# Designing a minibinder for a YCII-related domain-containing protein from Burkholderiales

Target: MTITYYLLRTENAAVGDGPYFGNDGQGEVTLSATPSEAQRFATLEAAEDQAKLLHEKFGKVEIEVRNTAAS

Starting binder: NNNASSGVRVSPRAFARHKRRVLENLRRRLREAGPDAREVRREIRRVRRNIREFLREVEASPERVRRNRRTLAELRRIVRELERLLRQ

Backbone model:
Amino acid sequence: MTITYYLLRTENAAVGDGPYFGNDGQGEVTLSATPSEAQRFATLEAAEDQAKLLHEKFGKVEIEVRNTAAS
Amino acid sequence: NNNASSGVRVSPRAFARHKRRVLENLRRRLREAGPDAREVRREIRRVRRNIREFLREVEASPERVRRNRRTLAELRRIVRELERLLRQ
């Protein structure tokens, strides 16, 4: 059984430089190099909605699809 | 900050680190532009406006200003660097 979730990252030209969008516990959006600290979205629609909100400040936001095995 | 219309609050440090990378990318793209650099200059103006709008958002909150003095100075430096690119 596979669980699909979505992460958001900045668009950038640098390889391996995909900082992920997360939250800092103060209600502010932040960036982390670590995908485990990124905010996870259960649906593509939720990820797309957040990406639209971030677009004004960060431009294009990439959605990264992740799959994990449910044990 | 109740009058802010942009929807989400963003860490000034995260924003500034991102815009520094965007600036370096724009600088490179301007050097490499072919006979028509208009699109690059248009993007430079858009990014400058975006940073100025963010500066106004943060500066409306005295507490965010206190916490982020160095980051705000960096954002102002990035704006000045973008302005220099537009003059060349």
């Amino acid at each position: 059984m596979t669980i699909t979730y979505y992460l958001l990252r900045t668009e950038n030209a640098a390889v391996g430089d995909g900082p992920y969008f997360g939250n800092d516990g103060q209600g502010e959006v932040t960036l982390s190099a670590t995908p485990s600290e990124a905010q996870r979205f259960a649906t593509l629609e939720a990820a797309e909605d957040q990406a639209k909100l971030l677009h004004e400040k960060f431009g294009k936001v990439e959605i990264e699809v992740r799959n994990t095995a449910a044990s | 900050n109740n009058n802010a219309s942009s929807g989400v609050r963003v860490s000034p440090r995260a924003f500034a680190r991102h815009k520094r990378r965007v600036l370096e990318n724009l600088r490179r793209r301007l050097r490499e532009a072919g006979p028509d650099a208009r699109e690059v200059r248009r993007e430079i103006r858009r990014v400058r406006r975006n940073i100025r709008e963010f500066l106004r958002e943060v500066e409306a909150s005295p507490e965010r200003v206190r916490r982020n003095r160095r980051t705000l100075a960096e954002l102002r430096r990035i704006v000045r660097e973008l302005e220099r690119l537009l003059r060349q």

All structures and binding effects described here are computed predictions, not measurements.

## Val10Ala and Glu57Tyr

What happens when the binder's loop valine shrinks and a helix 2 glutamate turns aromatic?

Prediction: The candidate scores far below the starting design, which remains the incumbent. Val10 packs against target Lys57 and Phe58, while Glu57 forms a salt bridge with that lysine. The candidate has no reliable pose, and either the lost bulk or the lost charge could be responsible.

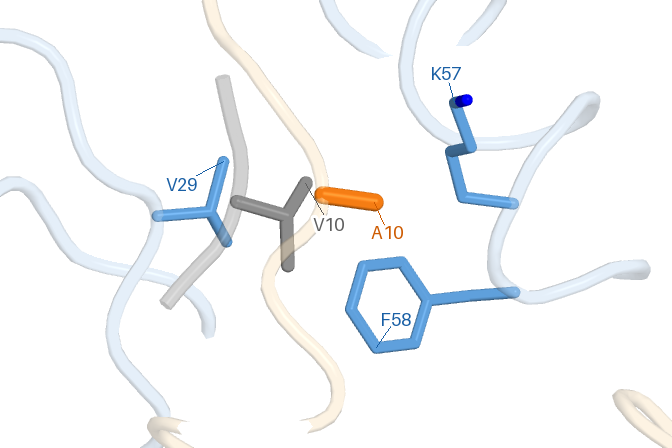
Val10Ala is shown with the old side chain gray, the new one orange, and target Val29, Lys57 and Phe58 blue. Each close-up shows one of several predicted models, with close polar atoms joined by dashes; the text follows the consensus of the predictions, so the two can differ.

## Ser6Asn and Phe54Asp

How does a polar loop swap fare alongside an acid in helix 2?

Prediction: The calculation strongly disfavors the pair. Ser6 has no lasting target contact, whereas Phe54 rests against target Lys57. Losing that nonpolar surface is the likelier cause, but neither mutation is tested alone, and the candidate's placement is uncertain.

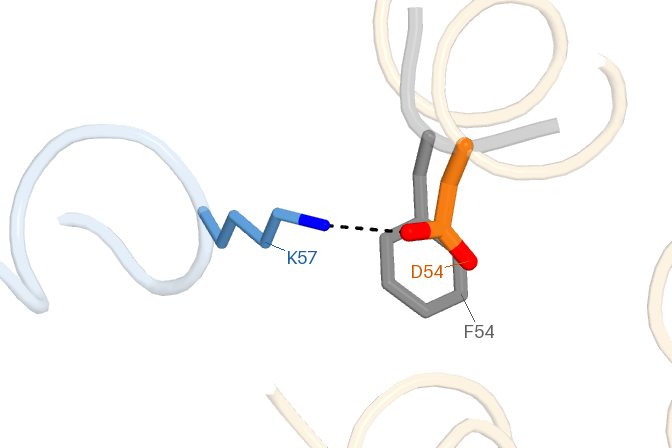
Phe54Asp is shown beside target Lys57.

## His18Met

Can methionine stand in for histidine in helix 1?

Prediction: It scores below the incumbent. His18 packs on target Thr10 and Phe58 and hydrogen-bonds to the Phe58 backbone. Methionine keeps the packing and reaches target Asn12, but loses the bond, while binder Ala14 leaves target Leu31. A polar ring may fit here better than a flexible chain.

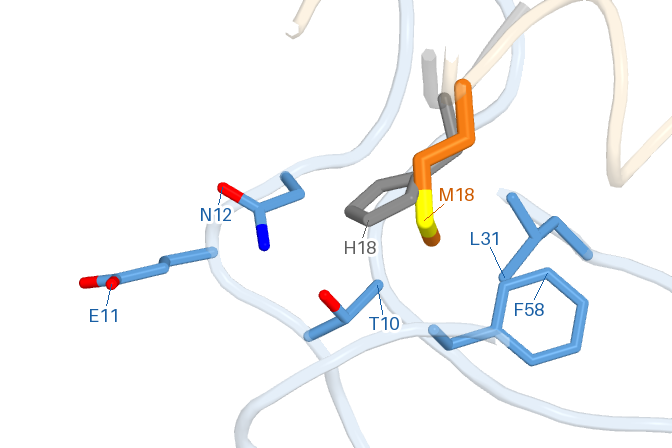
His18Met is shown with target Thr10, Asn12 and Phe58.

## Asn50Val

What does a small hydrophobic residue do here in helix 2?

Prediction: The calculation favors it, making this the new incumbent. Asparagine hydrogen-bonds to the backbone of target Glu56; valine instead packs against target Lys57. Lysine's long hydrocarbon stem probably suits a nonpolar neighbor. The gain comes even though binder His18 loses its hydrogen bond to target Phe58.

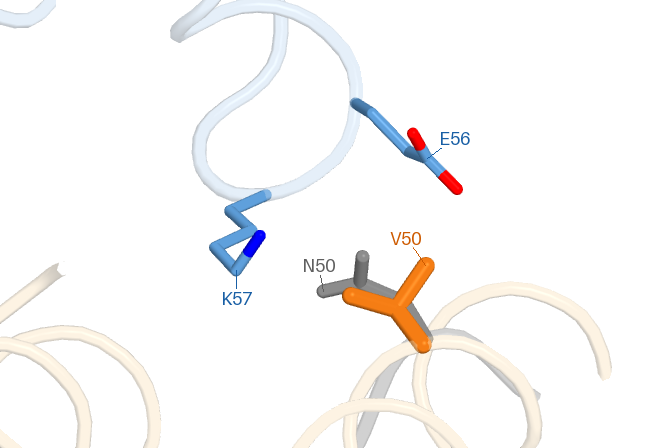
Asn50Val is shown with target Glu56 and Lys57.

## Phe15Asn

How does a small amide compare with this helix 1 ring?

Prediction: The candidate scores below the incumbent. Phe15 lies against target Lys57, but asparagine only grazes Lys57 and Phe58. It appears too short and polar to cover the lysine's stem.

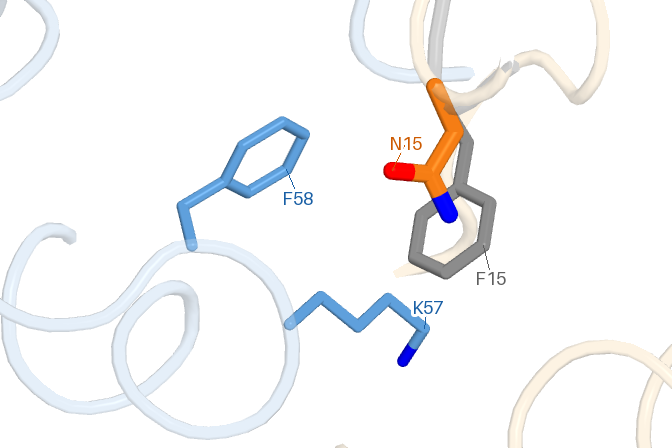
Phe15Asn is shown with target Lys57 and Phe58.

## Phe15Met and Arg38Ala

What if the ring becomes methionine while helix 2 loses an arginine?

Prediction: This pair scores above the incumbent and takes its place. Methionine preserves the nonpolar packing on target Lys57, and neither residue at position 38 holds a target contact. The contacts do not explain the gain, and neither mutation can be credited alone.

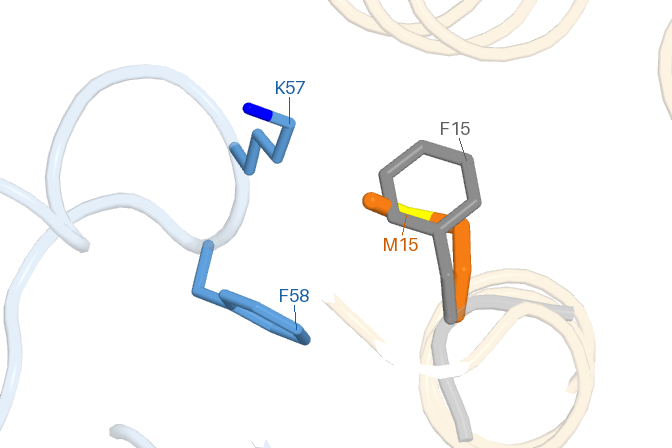
Phe15Met is shown with target Lys57 and Phe58.

## Met15Arg and Arg67Glu

What follows from a positive charge in helix 1 and a charge reversal in helix 3?

Prediction: The candidate is heavily disfavored. No dependable pose emerges. Met15 packs on target Lys57, so arginine there could bring like charges together. Arg67 has no steady target contact, though its reversal may also contribute.

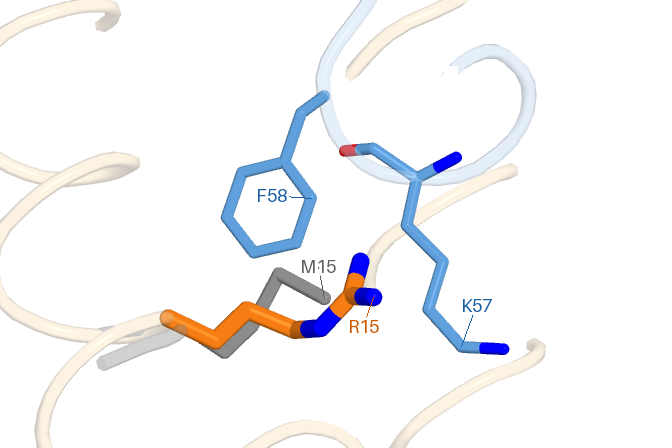
Met15Arg is overlaid on the incumbent's pose, with target Lys57 and Phe58.

## Val50Lys and Arg67Met

How does the binder fare with lysine in helix 2 and methionine in helix 3?

Prediction: It scores far below the incumbent. Position 50 trades packing on target Lys57 for a salt bridge with target Glu56, while position 67 stays out of contact. Binder Lys19 and Phe54 also lose their hold on Lys57, and binder His18 leaves target Thr10. One new salt bridge seems a poor exchange for these contacts.

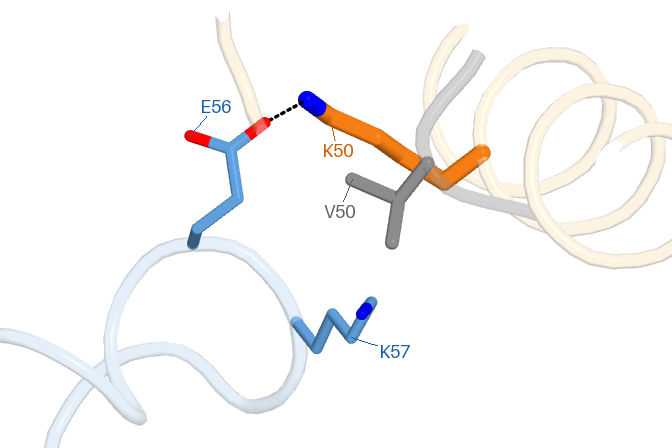
Val50Lys is shown with target Glu56 and Lys57.

## Val8Asp and Val50Asp

Can aspartates replace valines in the loop and helix 2?

Prediction: The calculation disfavors them by a wide margin. Val8 nestles against target Val29, Leu53 and Leu54, but Asp8 merely brushes target Lys57. Asp50 loses valine's packing on that lysine. The pose shifts, and binder Val10 and His18 shed contacts, although binder Arg67 gains a salt bridge with target Glu28. Charged groups probably suit these nonpolar contacts poorly.

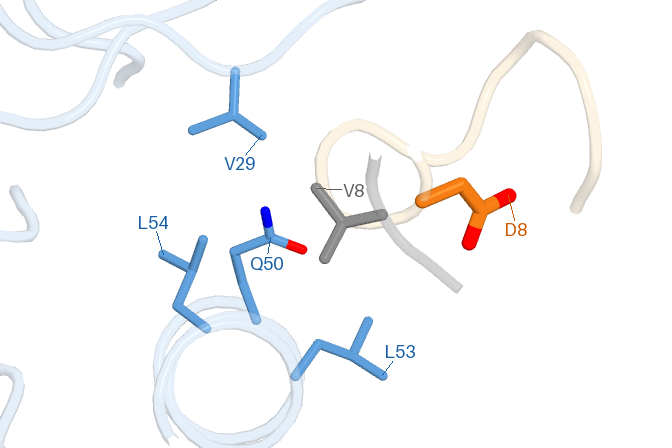
Val8Asp is shown with target Val29, Gln50, Leu53 and Leu54.

## Ser11Ala

Does this loop serine need its hydroxyl?

Prediction: The candidate scores about level with the incumbent, which stays. Both residues make a backbone-to-backbone hydrogen bond with Val29 in a target strand. That bond uses no side-chain atoms, which likely explains the tolerance.

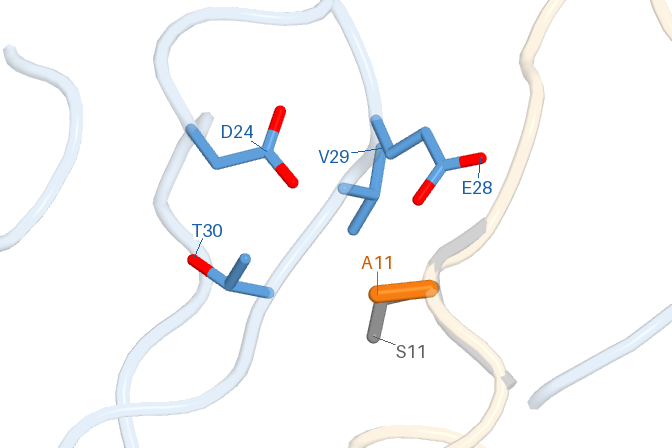
Ser11Ala is shown with target Glu28, Val29 and Thr30.

## Ala14Arg and Phe54Leu

What comes of enlarging a helix 1 residue while trimming one in helix 2?

Prediction: The pair falls far below the incumbent. Binder Ala14 sits against target Thr30 and Leu31, where arginine may not fit. Leucine may also cover target Lys57 less well than Phe54 does. With no trustworthy pose and two mutations, the cause remains open.

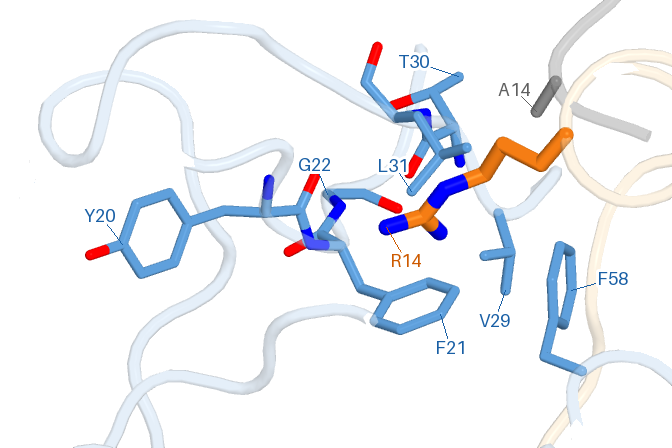
Ala14Arg is overlaid on the incumbent's pose, with target residues including Thr30, Leu31 and Phe58.

## Met15Asn

How does asparagine compare with methionine in helix 1?

Prediction: It is strongly disfavored. Methionine's packing on target Lys57 gives way to a faint contact with target Phe58, although binder His18 gains contact with target Leu31. Asparagine now trails both phenylalanine and methionine, suggesting that position 15 needs nonpolar bulk.

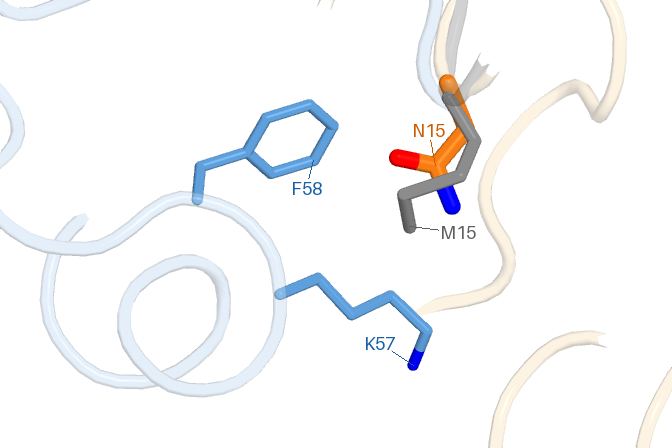
Met15Asn is shown with target Lys57 and Phe58.

## Arg17Ala and Arg21Ala

What happens when two helix 1 arginines become alanines?

Prediction: The calculation favors this candidate, and it becomes the incumbent. Arg17 only skims target Leu31, and Arg21 skims target Thr10, Glu11 and Pro19. In their place, Ala17 packs on target Asp17, and Ala21 on target Asn12 and Ala13. Binder His18 adds a hydrogen bond to target Thr10 and packing on Asn12, while binder Ser11 meets target Glu28. Together, the shorter side chains may let the helix settle against the target's loop.

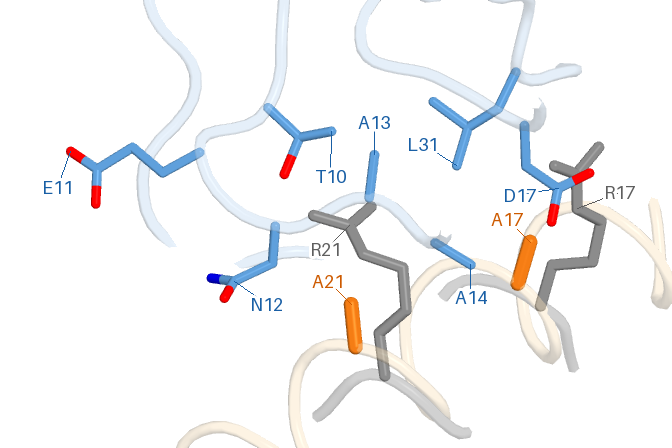
Arg17Ala and Arg21Ala are shown with target Asn12, Ala13, Asp17 and Leu31.

## Val22Lys and Arg64Leu

What if helix 1 gains a charge and helix 3 loses one?

Prediction: The candidate scores below the incumbent. Val22's packing on target Asn12 disappears, as does Arg64's salt bridge with target Glu28, and neither replacement finds a steady partner. Binder Phe54 also leaves target Lys57. New hydrogen bonds from binder Val8 to target Lys57 and binder Arg9 to target Gln26 apparently fail to compensate.

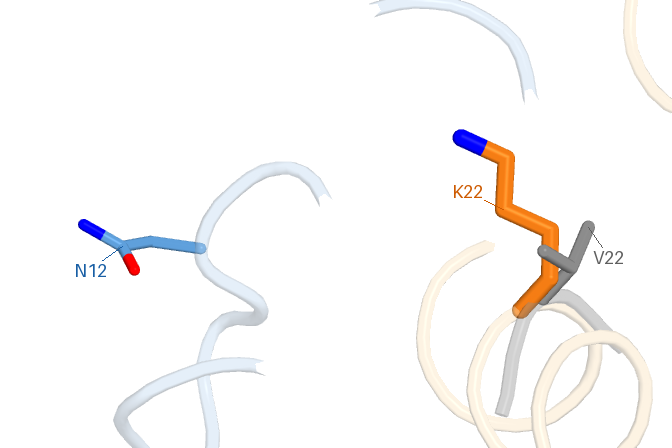
Val22Lys is shown beside target Asn12.

## Arg67Gln

Does the charge at this helix 3 position matter?

Prediction: The calculation shows no clear preference, so the incumbent stays. Arginine only brushes target Gln26, and glutamine makes no lasting contact. This tolerance hints that the earlier candidates mutated at position 67 suffered mainly from their changes at 15 and 50.

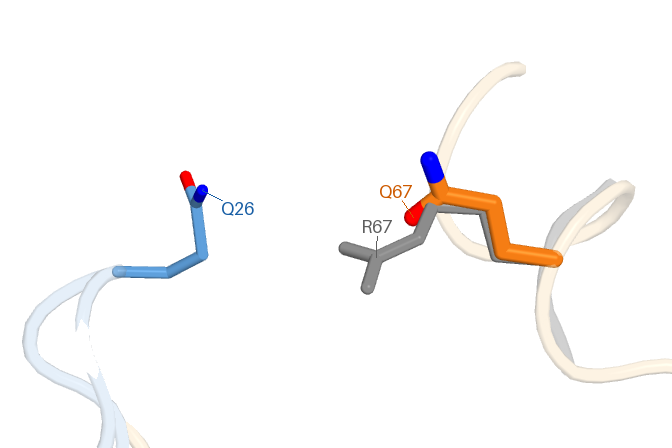
Arg67Gln is shown near target Gln26.

## Val22Leu

How does a larger hydrophobic residue fare here in helix 1?

Prediction: It scores roughly the same and is not carried forward. Valine packs on target Asn12, whereas leucine touches it only lightly, and binder Phe54 loses its packing on target Lys57. Neither contact seems decisive in this design.

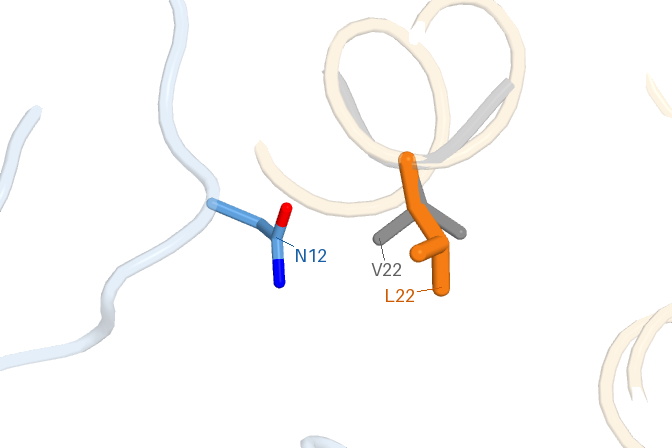
Val22Leu is shown beside target Asn12.

## Ala14Val and Arg20His

What do valine and histidine do together in helix 1?

Prediction: The calculation disfavors them. Valine keeps alanine's contact with target Leu31 but swaps target Thr30 for Phe58, and histidine loses Arg20's salt bridge with target Asp17. Despite new contacts from binder Val8, Val10 and Ala21, binder Ser11 and His18 lose their hydrogen bonds to the target backbone at Val29 and Phe58. Crowding at position 14, the lost charge, or both could be responsible.

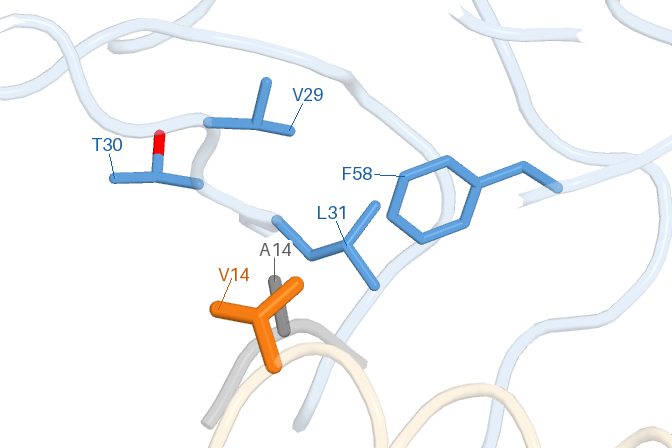
Ala14Val is shown with target Val29, Thr30, Leu31 and Phe58.

## The final design

The best design carries Phe15Met, Arg17Ala, Arg21Ala, Arg38Ala and Asn50Val. It scores far above the start, and its interface is predicted with confidence.

Final binder: NNNASSGVRVSPRAMAAHKRAVLENLRRRLREAGPDAAEVRREIRRVRRVIREFLREVEASPERVRRNRRTLAELRRIVRELERLLRQ

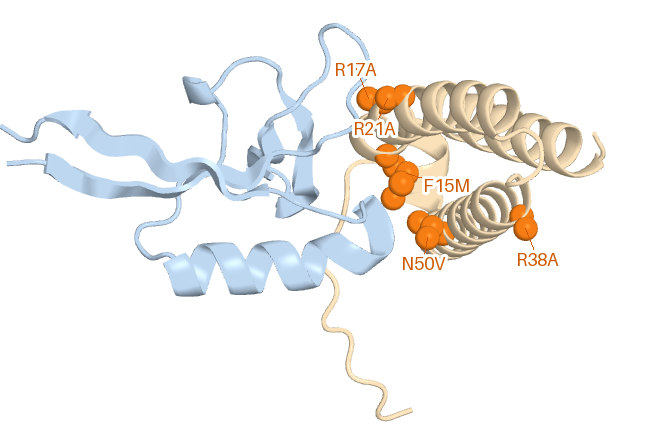
The final complex shows the target in pale blue and the binder in pale orange, with mutated side chains as orange spheres.

## What this target wants from a binder

The predictions favor nonpolar side chains around the target's helical Lys57. Methionine or phenylalanine at binder position 15 and valine at 50 have the clearest support. Binder Val10 and Phe54 also pack there, and binder Glu57 pairs with the lysine's charge. Nearby, binder Val8 covers target Val29 and Leu53.

Along the target's strand, binder residues 9 and 11 make backbone hydrogen bonds with Val29, and either serine or alanine serves at 11. On helix 1, the predictions favor histidine at 18 for packing and hydrogen bonding, alanines together at 17 and 21, and probably alanine at 14. Salt bridges from binder Arg9 and Arg64 to target Glu28, and from binder Arg20 to target Asp17, look worth keeping, though none is tested alone.

Avoid asparagine at binder position 15 and methionine at 18. On the evidence of paired mutations only, the predictions also discourage charges at 8, 15, 50 and 54, and added bulk at 14.